How does a nanobody grip a surface where charged side chains sit right beside oily ones? This site on a HotDog ACOT-type domain-containing protein from Actinokineospora mixes acids, arginine, tryptophan and alanines in its helical part, next to valine-rich strands and polar loops. Covering the hydrocarbon is favorable, but any polar group that loses its water needs a new partner.

Target sequence: MFGSGRGTLLLELVDDVAWATAARHANGHAVTVTVEHMIFKNPTWAGDVVTAFAQVEGTGRTSMDIGVYVTAQRGASERVPVAEAHLVFVAVDSEGNPRTVPGVYPETEAEYAAARAVEIRREHRKTLRGALEQAR

Starting nanobody: QVQLQESGGGLVQAGGSLRLSCAASGYSISGYGMGWYRQAPGKEREFVAAISRRGFPVYADSVKGRFTISRDNAKNTVYLQMNSLKPEDTAVYYCAAHRLSIFGPDYWGQGTQVTVSS

The two are predicted to dock like this:
Amino acid sequence: MFGSGRGTLLLELVDDVAWATAARHANGHAVTVTVEHMIFKNPTWAGDVVTAFAQVEGTGRTSMDIGVYVTAQRGASERVPVAEAHLVFVAVDSEGNPRTVPGVYPETEAEYAAARAVEIRREHRKTLRGALEQAR
Amino acid sequence: QVQLQESGGGLVQAGGSLRLSCAASGYSISGYGMGWYRQAPGKEREFVAAISRRGFPVYADSVKGRFTISRDNAKNTVYLQMNSLKPEDTAVYYCAAHRLSIFGPDYWGQGTQVTVSS
């Protein structure tokens, strides 16, 4: 059974690790501009060890697409996926203005798949925004 | 309102060490990512190190391996341990508290001078 604050803790972990990943890539501060989605796959329980892995999956000029993958383990049991999230960060300077970031260059099949997924999500975001504007 | 006060700066010879402290008041730092930045005369403020709310550190390439950021939420304080200091580390060092939201301000300290002589 989960208390009312467990979803909040998971969101904090996701945001925290995404921010650190974006800041490392940008060599500086970055701010969240979009939380595209978060999918909860399996429940967590009191006493679970929760681990998040994050990576930069795509970049624009000043933006970074961050994928976050959360797992849980109880004792010696097998790790299970708990959540997956995709966020967009923009690098900023000390005055809060957007600044450029290095690119990301996929090398493994998994990294290429992640990059394709970024492109798919970007395209669908445009399509959804257009459809919603037409419905107004 | 969050107020940040840096201390621990000073003059040190190359190869030496300093530990900077950033004490926060008016709010708990437990809800913030915290960072250290520096600005040398005539240069833009640059990132040095940051530490997430949960303690994940991030370092600029120029300081990795020499500097260590840490936080002590019970003392409401963030630290920057600076080892193997070089003359190019000379700057005013600023502490910052980073909000999670794209709205609302970052909070900055007044800065502390670090001078590394050759």

Every structure and outcome here is computed rather than measured. Residues are numbered sequentially along each chain, not by an antibody scheme. Edits are always to the binder, whose binding loops are called CDRs, and each variant is compared with the parent sequence, the best design so far.

Q: If I introduce asparagine in place of Arg53, lysine in place of Arg54, and leucine in place of both Val58 and His98, does predicted binding go down?

A: Yes, it drops sharply, and no reliable bound arrangement emerges. In the parent sequence, Arg53 forms salt bridges with target Asp15 and Asp16, Arg54 lies against target Leu13 and Asp16, Val58 covers target Ala20, Ala23 and Arg24, and His98 hydrogen-bonds to target His29. With all of these disturbed together, no single edit can be blamed.

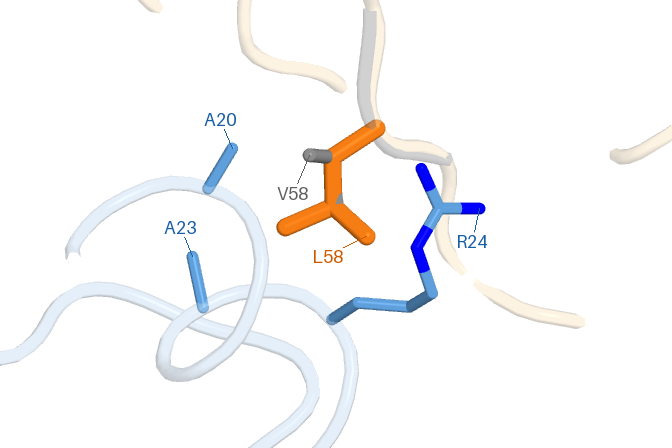
Leucine in place of Val58, overlaid near target Ala20, Ala23 and Arg24, with the old side chain gray, the new one orange and target residues blue. In every panel, a dashed line is a polar contact in that particular model; some don't hold up in repeat predictions, and the text doesn't count them.

Q: With leucine in place of Phe56 and lysine in place of Tyr59, is the nanobody predicted to bind more tightly or more loosely?

A: More tightly, by prediction. In CDR2, Phe56 touches Leu13, Asp16 and Val17 of the target helix, whereas leucine settles on Val17 and Ala20, a plausible match for an aliphatic side chain. Position 59 only grazes target Asn27 either way. Binder Arg54 gains a salt bridge to target Glu12, while Arg53 loses its bridge to Asp16. Both edits enter the parent sequence.

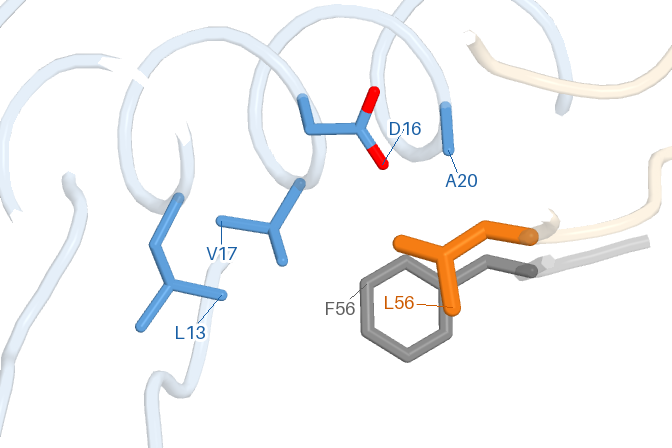
Leucine in place of Phe56, with target Leu13, Asp16, Val17 and Ala20.

Q: After putting tryptophan in place of Ser52, tyrosine in place of Val58 and glutamine in place of Lys59, how well should it bind?

A: Probably far less well, as no convincing complex is predicted. Ser52 hydrogen-bonds to target Asp16 and sits against Trp19, and Val58 lies on the same helix. Large aromatic rings may simply not fit there.

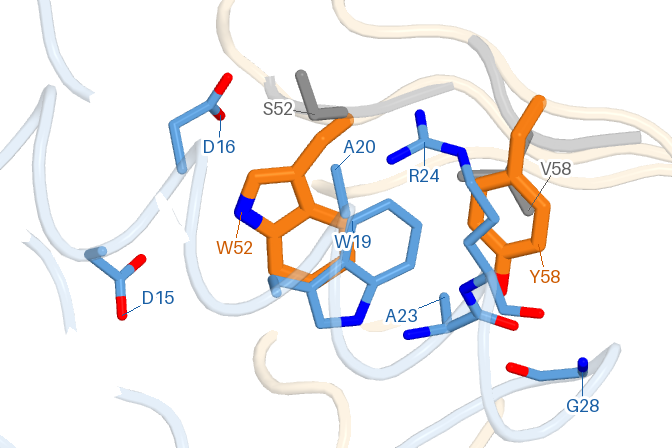
Tyrosine in place of Val58 and tryptophan in place of Ser52, overlaid near target Asp16, Trp19, Ala20 and Arg24.

Q: What verdict describes the predicted effect of glutamine in place of Ser52, asparagine in place of Arg54, glycine in place of Pro57 and aspartate in place of Lys59?

A: Collapse. The variant cannot be placed reliably on the target. The edits remove the serine hydroxyl that bonds to target Asp16 and the charge that pairs with Glu12, and glycine may loosen the backbone that bonds to target Arg24.

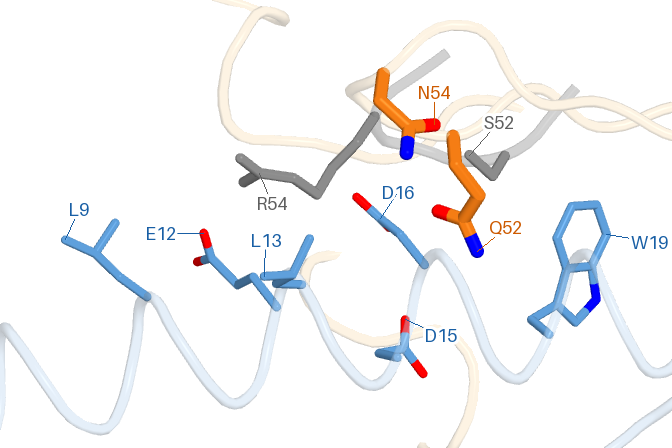
Glutamine in place of Ser52 and asparagine in place of Arg54, with target Glu12, Asp16 and Trp19.

Q: If I introduce aspartate in place of Gly55, valine in place of Leu56 and serine in place of His98, does predicted binding go down?

A: Yes, it drops. The shorter valine keeps target Ala20 but loses Val17, and serine gives up the contact with target His29. Asp55 finds no lasting partner and may be repelled by target Asp16. The binder shifts, and its Ser52 loses the hydrogen bond to that aspartate.

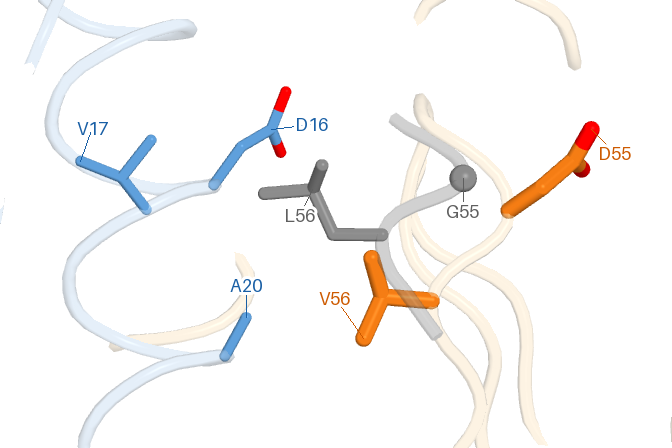
Valine in place of Leu56 and aspartate in place of Gly55, with target Asp16, Val17 and Ala20.

Q: Could you tell me whether isoleucine in place of Val58, valine in place of Leu100 and leucine in place of Ile102 tighten or loosen predicted binding?

A: Neither; it is expected to bind about as well. Ile58 adds target Trp19, Val100 makes a backbone hydrogen bond to target Thr32, and Leu102 reaches target Val33 as well as Val31. Elsewhere, binder Ala50 leaves Trp19 and one salt bridge is traded for another. These conservative edits seem to balance out, and the parent sequence stays.

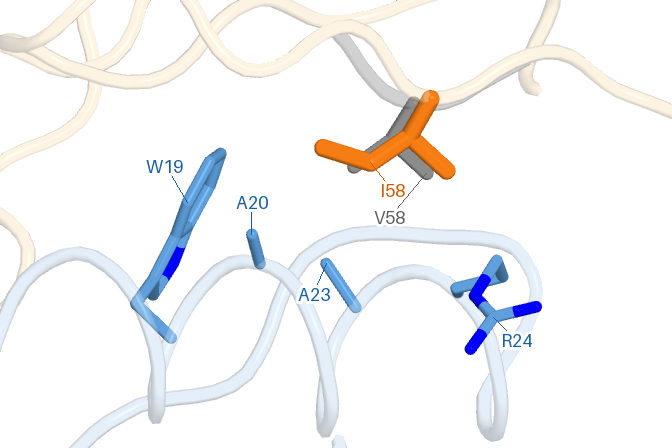
Isoleucine in place of Val58, with target Trp19, Ala20, Ala23 and Arg24.

Q: With leucine in place of Ile51 and tryptophan in place of Pro57, how well should it bind?

A: Probably much less well; the prediction yields no trustworthy complex. Ile51 only brushes target Trp19, whereas the backbone of Pro57 hydrogen-bonds to target Arg24. Proline's ring may hold that backbone in position, though either edit could contribute.

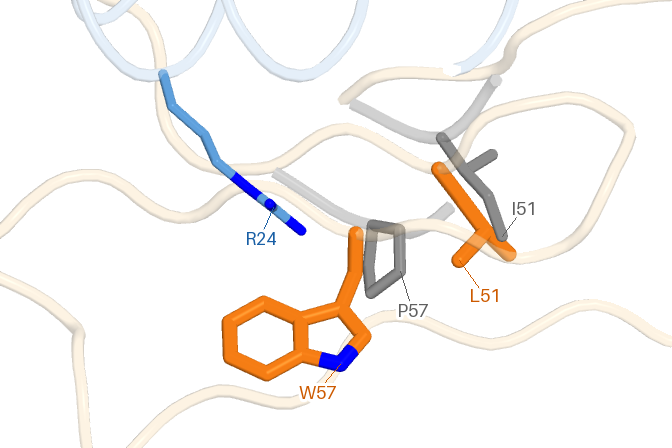
Tryptophan in place of Pro57 and leucine in place of Ile51, with target Arg24.

Q: What is the predicted consequence of isoleucine in place of Leu56, valine in place of Pro57 and serine in place of Arg99?

A: Decline. Ile56 still covers target Val17 and Ala20, and Ser99 retains the backbone hydrogen bond to target His29. Val57, however, loses the bond to target Arg24, and its neighbor Val58 slips off Ala23, making proline's removal the likeliest cause.

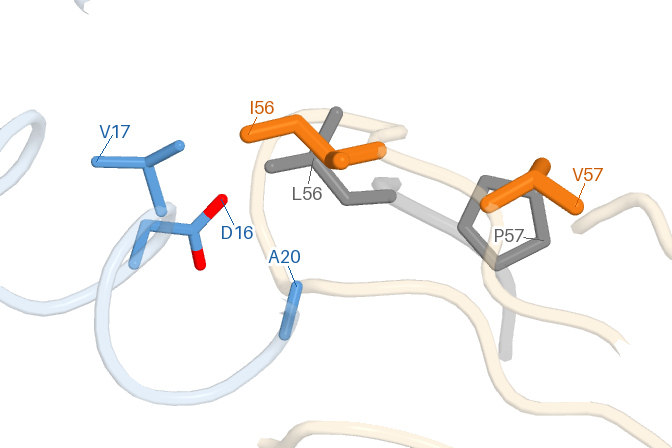
Isoleucine in place of Leu56 and valine in place of Pro57, with target Asp16, Val17 and Ala20.

Q: So if I introduce glutamine in place of Ser52, isoleucine in place of Leu56 and valine in place of Pro57, does predicted binding go down?

A: Yes, steeply. Gln52 touches target Asp16 and Trp19 without serine's hydrogen bond. The binder shifts, Ile56 moves from target Val17 and Ala20 to Asp16, and Val57 hardly reaches target Arg24. The previous variant shares the edits at 56 and 57 and suffers less, which suggests that glutamine is too long for position 52.

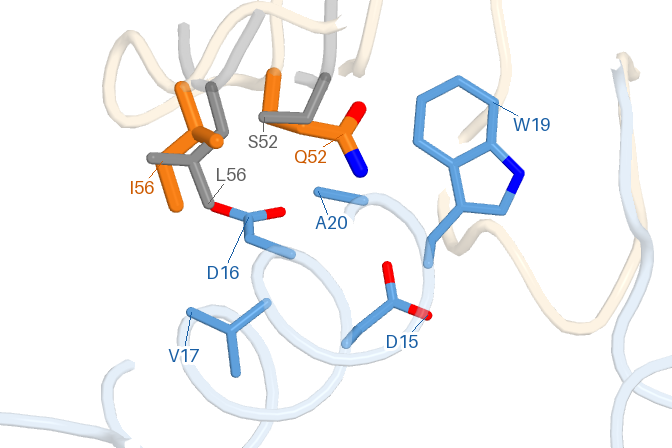
Isoleucine in place of Leu56 and glutamine in place of Ser52, with target Asp16, Val17, Trp19 and Ala20.

Q: Is predicted binding tighter or looser with asparagine in place of Pro57, glutamine in place of Val58, arginine in place of Ile102 and asparagine in place of Asp106?

A: Far looser, with no dependable model of the complex. Besides removing the proline, the variant puts polar groups where Val58 meets the target's alanines and Ile102 meets target Val31, probably a poor exchange. Asp106 has only a glancing contact with target His29 to lose.

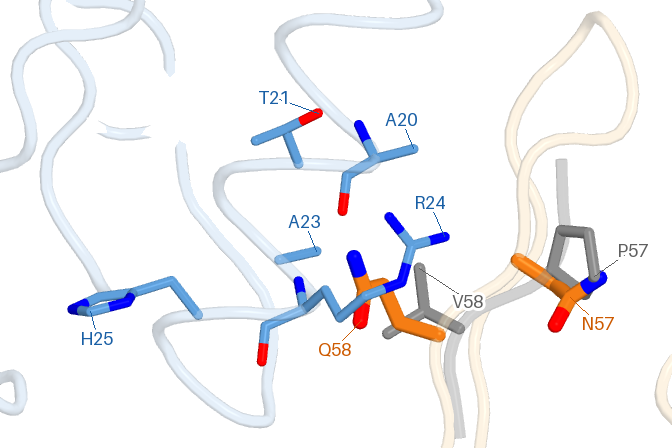
Glutamine in place of Val58 and asparagine in place of Pro57, overlaid near target Ala20, Ala23 and Arg24.

Q: After putting tryptophan in place of His98, arginine in place of Gly104 and tyrosine in place of Pro105, how well should it bind?

A: Probably better than before, the prediction says. Trp98 spans target Trp19 and His29, where histidine reaches only His29. Positions 104 and 105, previously without stable contacts, join in: arginine lies against target Val31 and hydrogen-bonds to the backbone of Gly96, and tyrosine rests on target His29. Binder Ser101 gains hydrogen bonds to target Asp15 and Thr32, although Arg99 loses its bond to His29. Larger side chains appear to let CDR3 cover unused surface, and all three edits are carried forward.

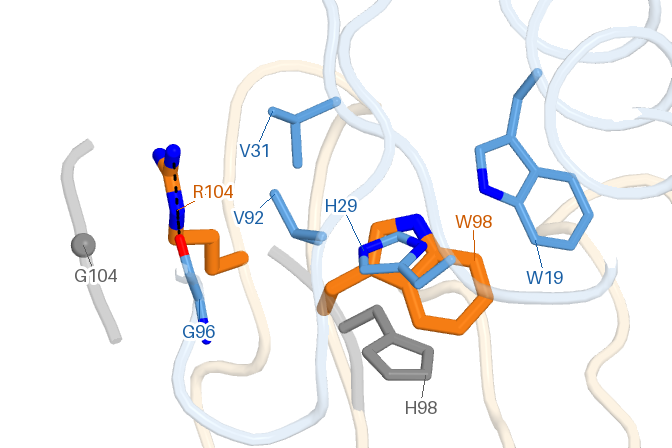
Arginine in place of Gly104 and tryptophan in place of His98, overlaid near target Trp19, His29, Val31 and Gly96.

Q: What verdict sums up the predicted effect of isoleucine in place of Leu56 and threonine in place of Val58?

A: Decline. Val58 touches target Trp19, Ala20, Ala23 and Arg24, but threonine keeps only Arg24. The two have similar shapes, so trading a methyl for a hydroxyl probably suits this nonpolar patch badly. Ile56 also loses target Asp16, and binder Pro57 loses its bond to Arg24.

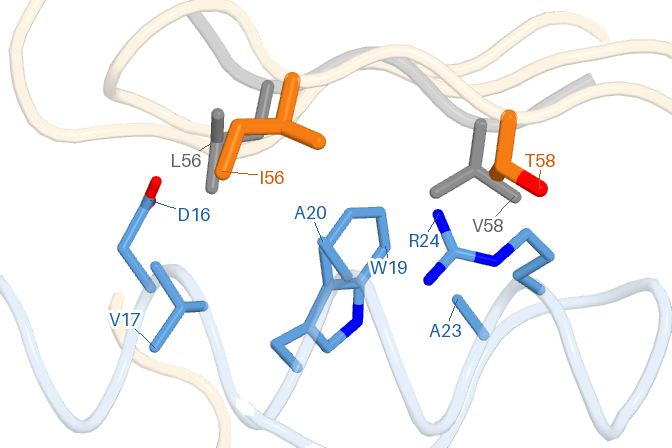
Isoleucine in place of Leu56 and threonine in place of Val58, with target Val17, Trp19, Ala20, Ala23 and Arg24.

Q: If I introduce glutamine in place of Lys59, tyrosine in place of Ser101, glutamine in place of Ile102 and phenylalanine in place of Tyr105, does predicted binding go down?

A: No, it goes up. The edited residues explain little: Gln59 has no stable contact, Tyr101 rests on target Thr32 without serine's hydrogen bonds, Gln102 leaves Thr32 and merely skims target Val31, and Phe105 adds target Ser94. However, the binder's unedited Phe103 now reaches target Val31, Val33 and Val90. Covering these nonpolar strands may outweigh the lost hydrogen bonds, including that of binder Arg104 to Gly96. All four edits join the parent sequence.

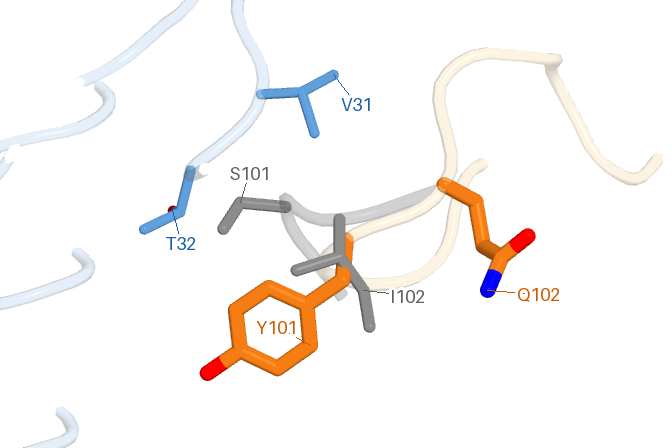
Tyrosine in place of Ser101 and glutamine in place of Ile102, overlaid near target Val31 and Thr32.

Q: Would you tell me whether phenylalanine in place of both Leu56 and Trp98, with serine in place of Tyr101, makes predicted binding tighter or looser?

A: Neither; it stays about level. Phe98 spans target Trp19 and His29 as tryptophan does, and Phe56 exchanges target Ala20 for Leu13. Ser101 nearly lets go of target Thr32, perhaps offset by new contacts from binder Ser52, Arg54 and Leu100 to the target's aspartates. The parent sequence is unchanged.

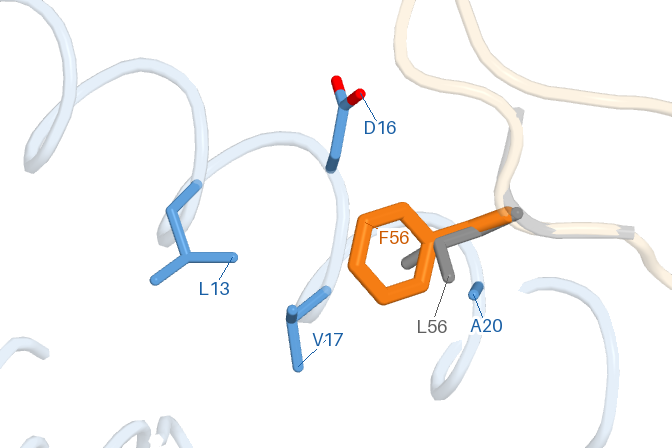
Phenylalanine in place of Leu56, with target Leu13, Asp16, Val17 and Ala20.

Q: With isoleucine in place of Gly55, alanine in place of Val58, histidine in place of Tyr101 and serine in place of Phe103, how well should it bind?

A: Less well than before, by prediction. Ala58 retains only Ala23 on the target helix. Ser103 hydrogen-bonds to the backbone of target Gly96 but gives up Val33, Val90, Val92 and Pro98. His101 still meets target Thr32, and Ile55 finds no lasting contact. Lost nonpolar coverage is a plausible cause.

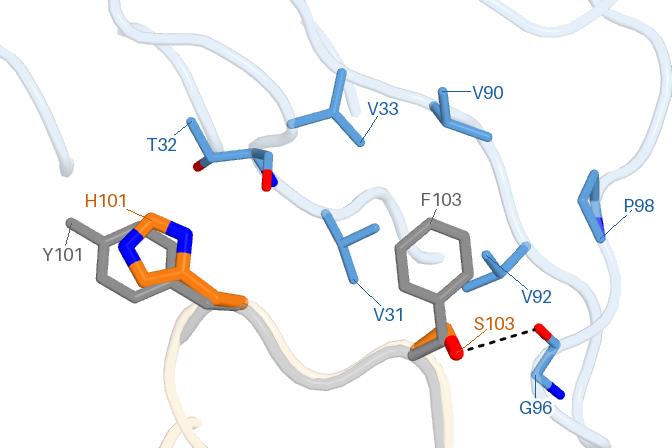
Serine in place of Phe103 and histidine in place of Tyr101, with target Val31, Thr32, Val33, Val90 and Gly96.

Q: What effect is predicted for phenylalanine in place of Trp98 and serine in place of both Tyr101 and Phe103?

A: Negligible. Phe98 keeps target Trp19 and His29, Ser101 scarcely meets target Thr32, and Ser103 touches only target Gly96. Binder Leu100 may compensate, settling against target Asp15 and Trp19 and bonding backbone to backbone with Thr32. Phe103 is thus replaceable in this setting, hinting that other edits, perhaps Ala58, hurt the previous variant. The parent sequence stands.

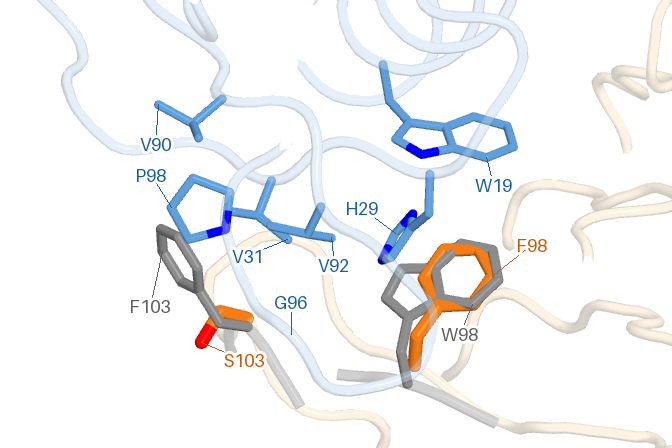
Serine in place of Phe103 and phenylalanine in place of Trp98, with target Trp19, His29, Val31 and Gly96.

The best design overall carries Leu56, Gln59, Trp98, Tyr101, Gln102, Arg104 and Phe105. It is predicted to bind far better than the starting nanobody, with a confidently modelled interface.

Final sequence: QVQLQESGGGLVQAGGSLRLSCAASGYSISGYGMGWYRQAPGKEREFVAAISRRGLPVQADSVKGRFTISRDNAKNTVYLQMNSLKPEDTAVYYCAAWRLYQFRFDYWGQGTQVTVSS

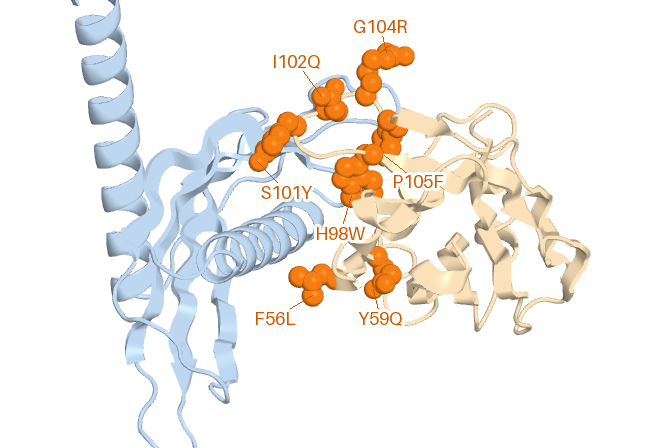
The final complex, with the target pale blue, the binder pale orange and side chains that differ from the start as orange spheres.

Because the edits come in groups, what this target wants at each position is an inference. Along the target helix, the predictions favor a close-fitting CDR2: small Ser52 bonding to target Asp16, positive Arg54 near target Glu12, leucine or phenylalanine at 56, Pro57 presenting its backbone to target Arg24, and valine or isoleucine at 58 over the target's alanines.

In CDR3, they favor an aromatic residue at 98 across target Trp19 and His29, another at 105 against His29, and Arg104 reaching the backbone of the target loop around Glu95. The target strands can be engaged by binder Phe103 over the valines or, apparently, by a backbone bond from binder Leu100. The predictions argue against bulk at 52, replacing Gly55 or Pro57, and polar, tiny or aromatic side chains at 58.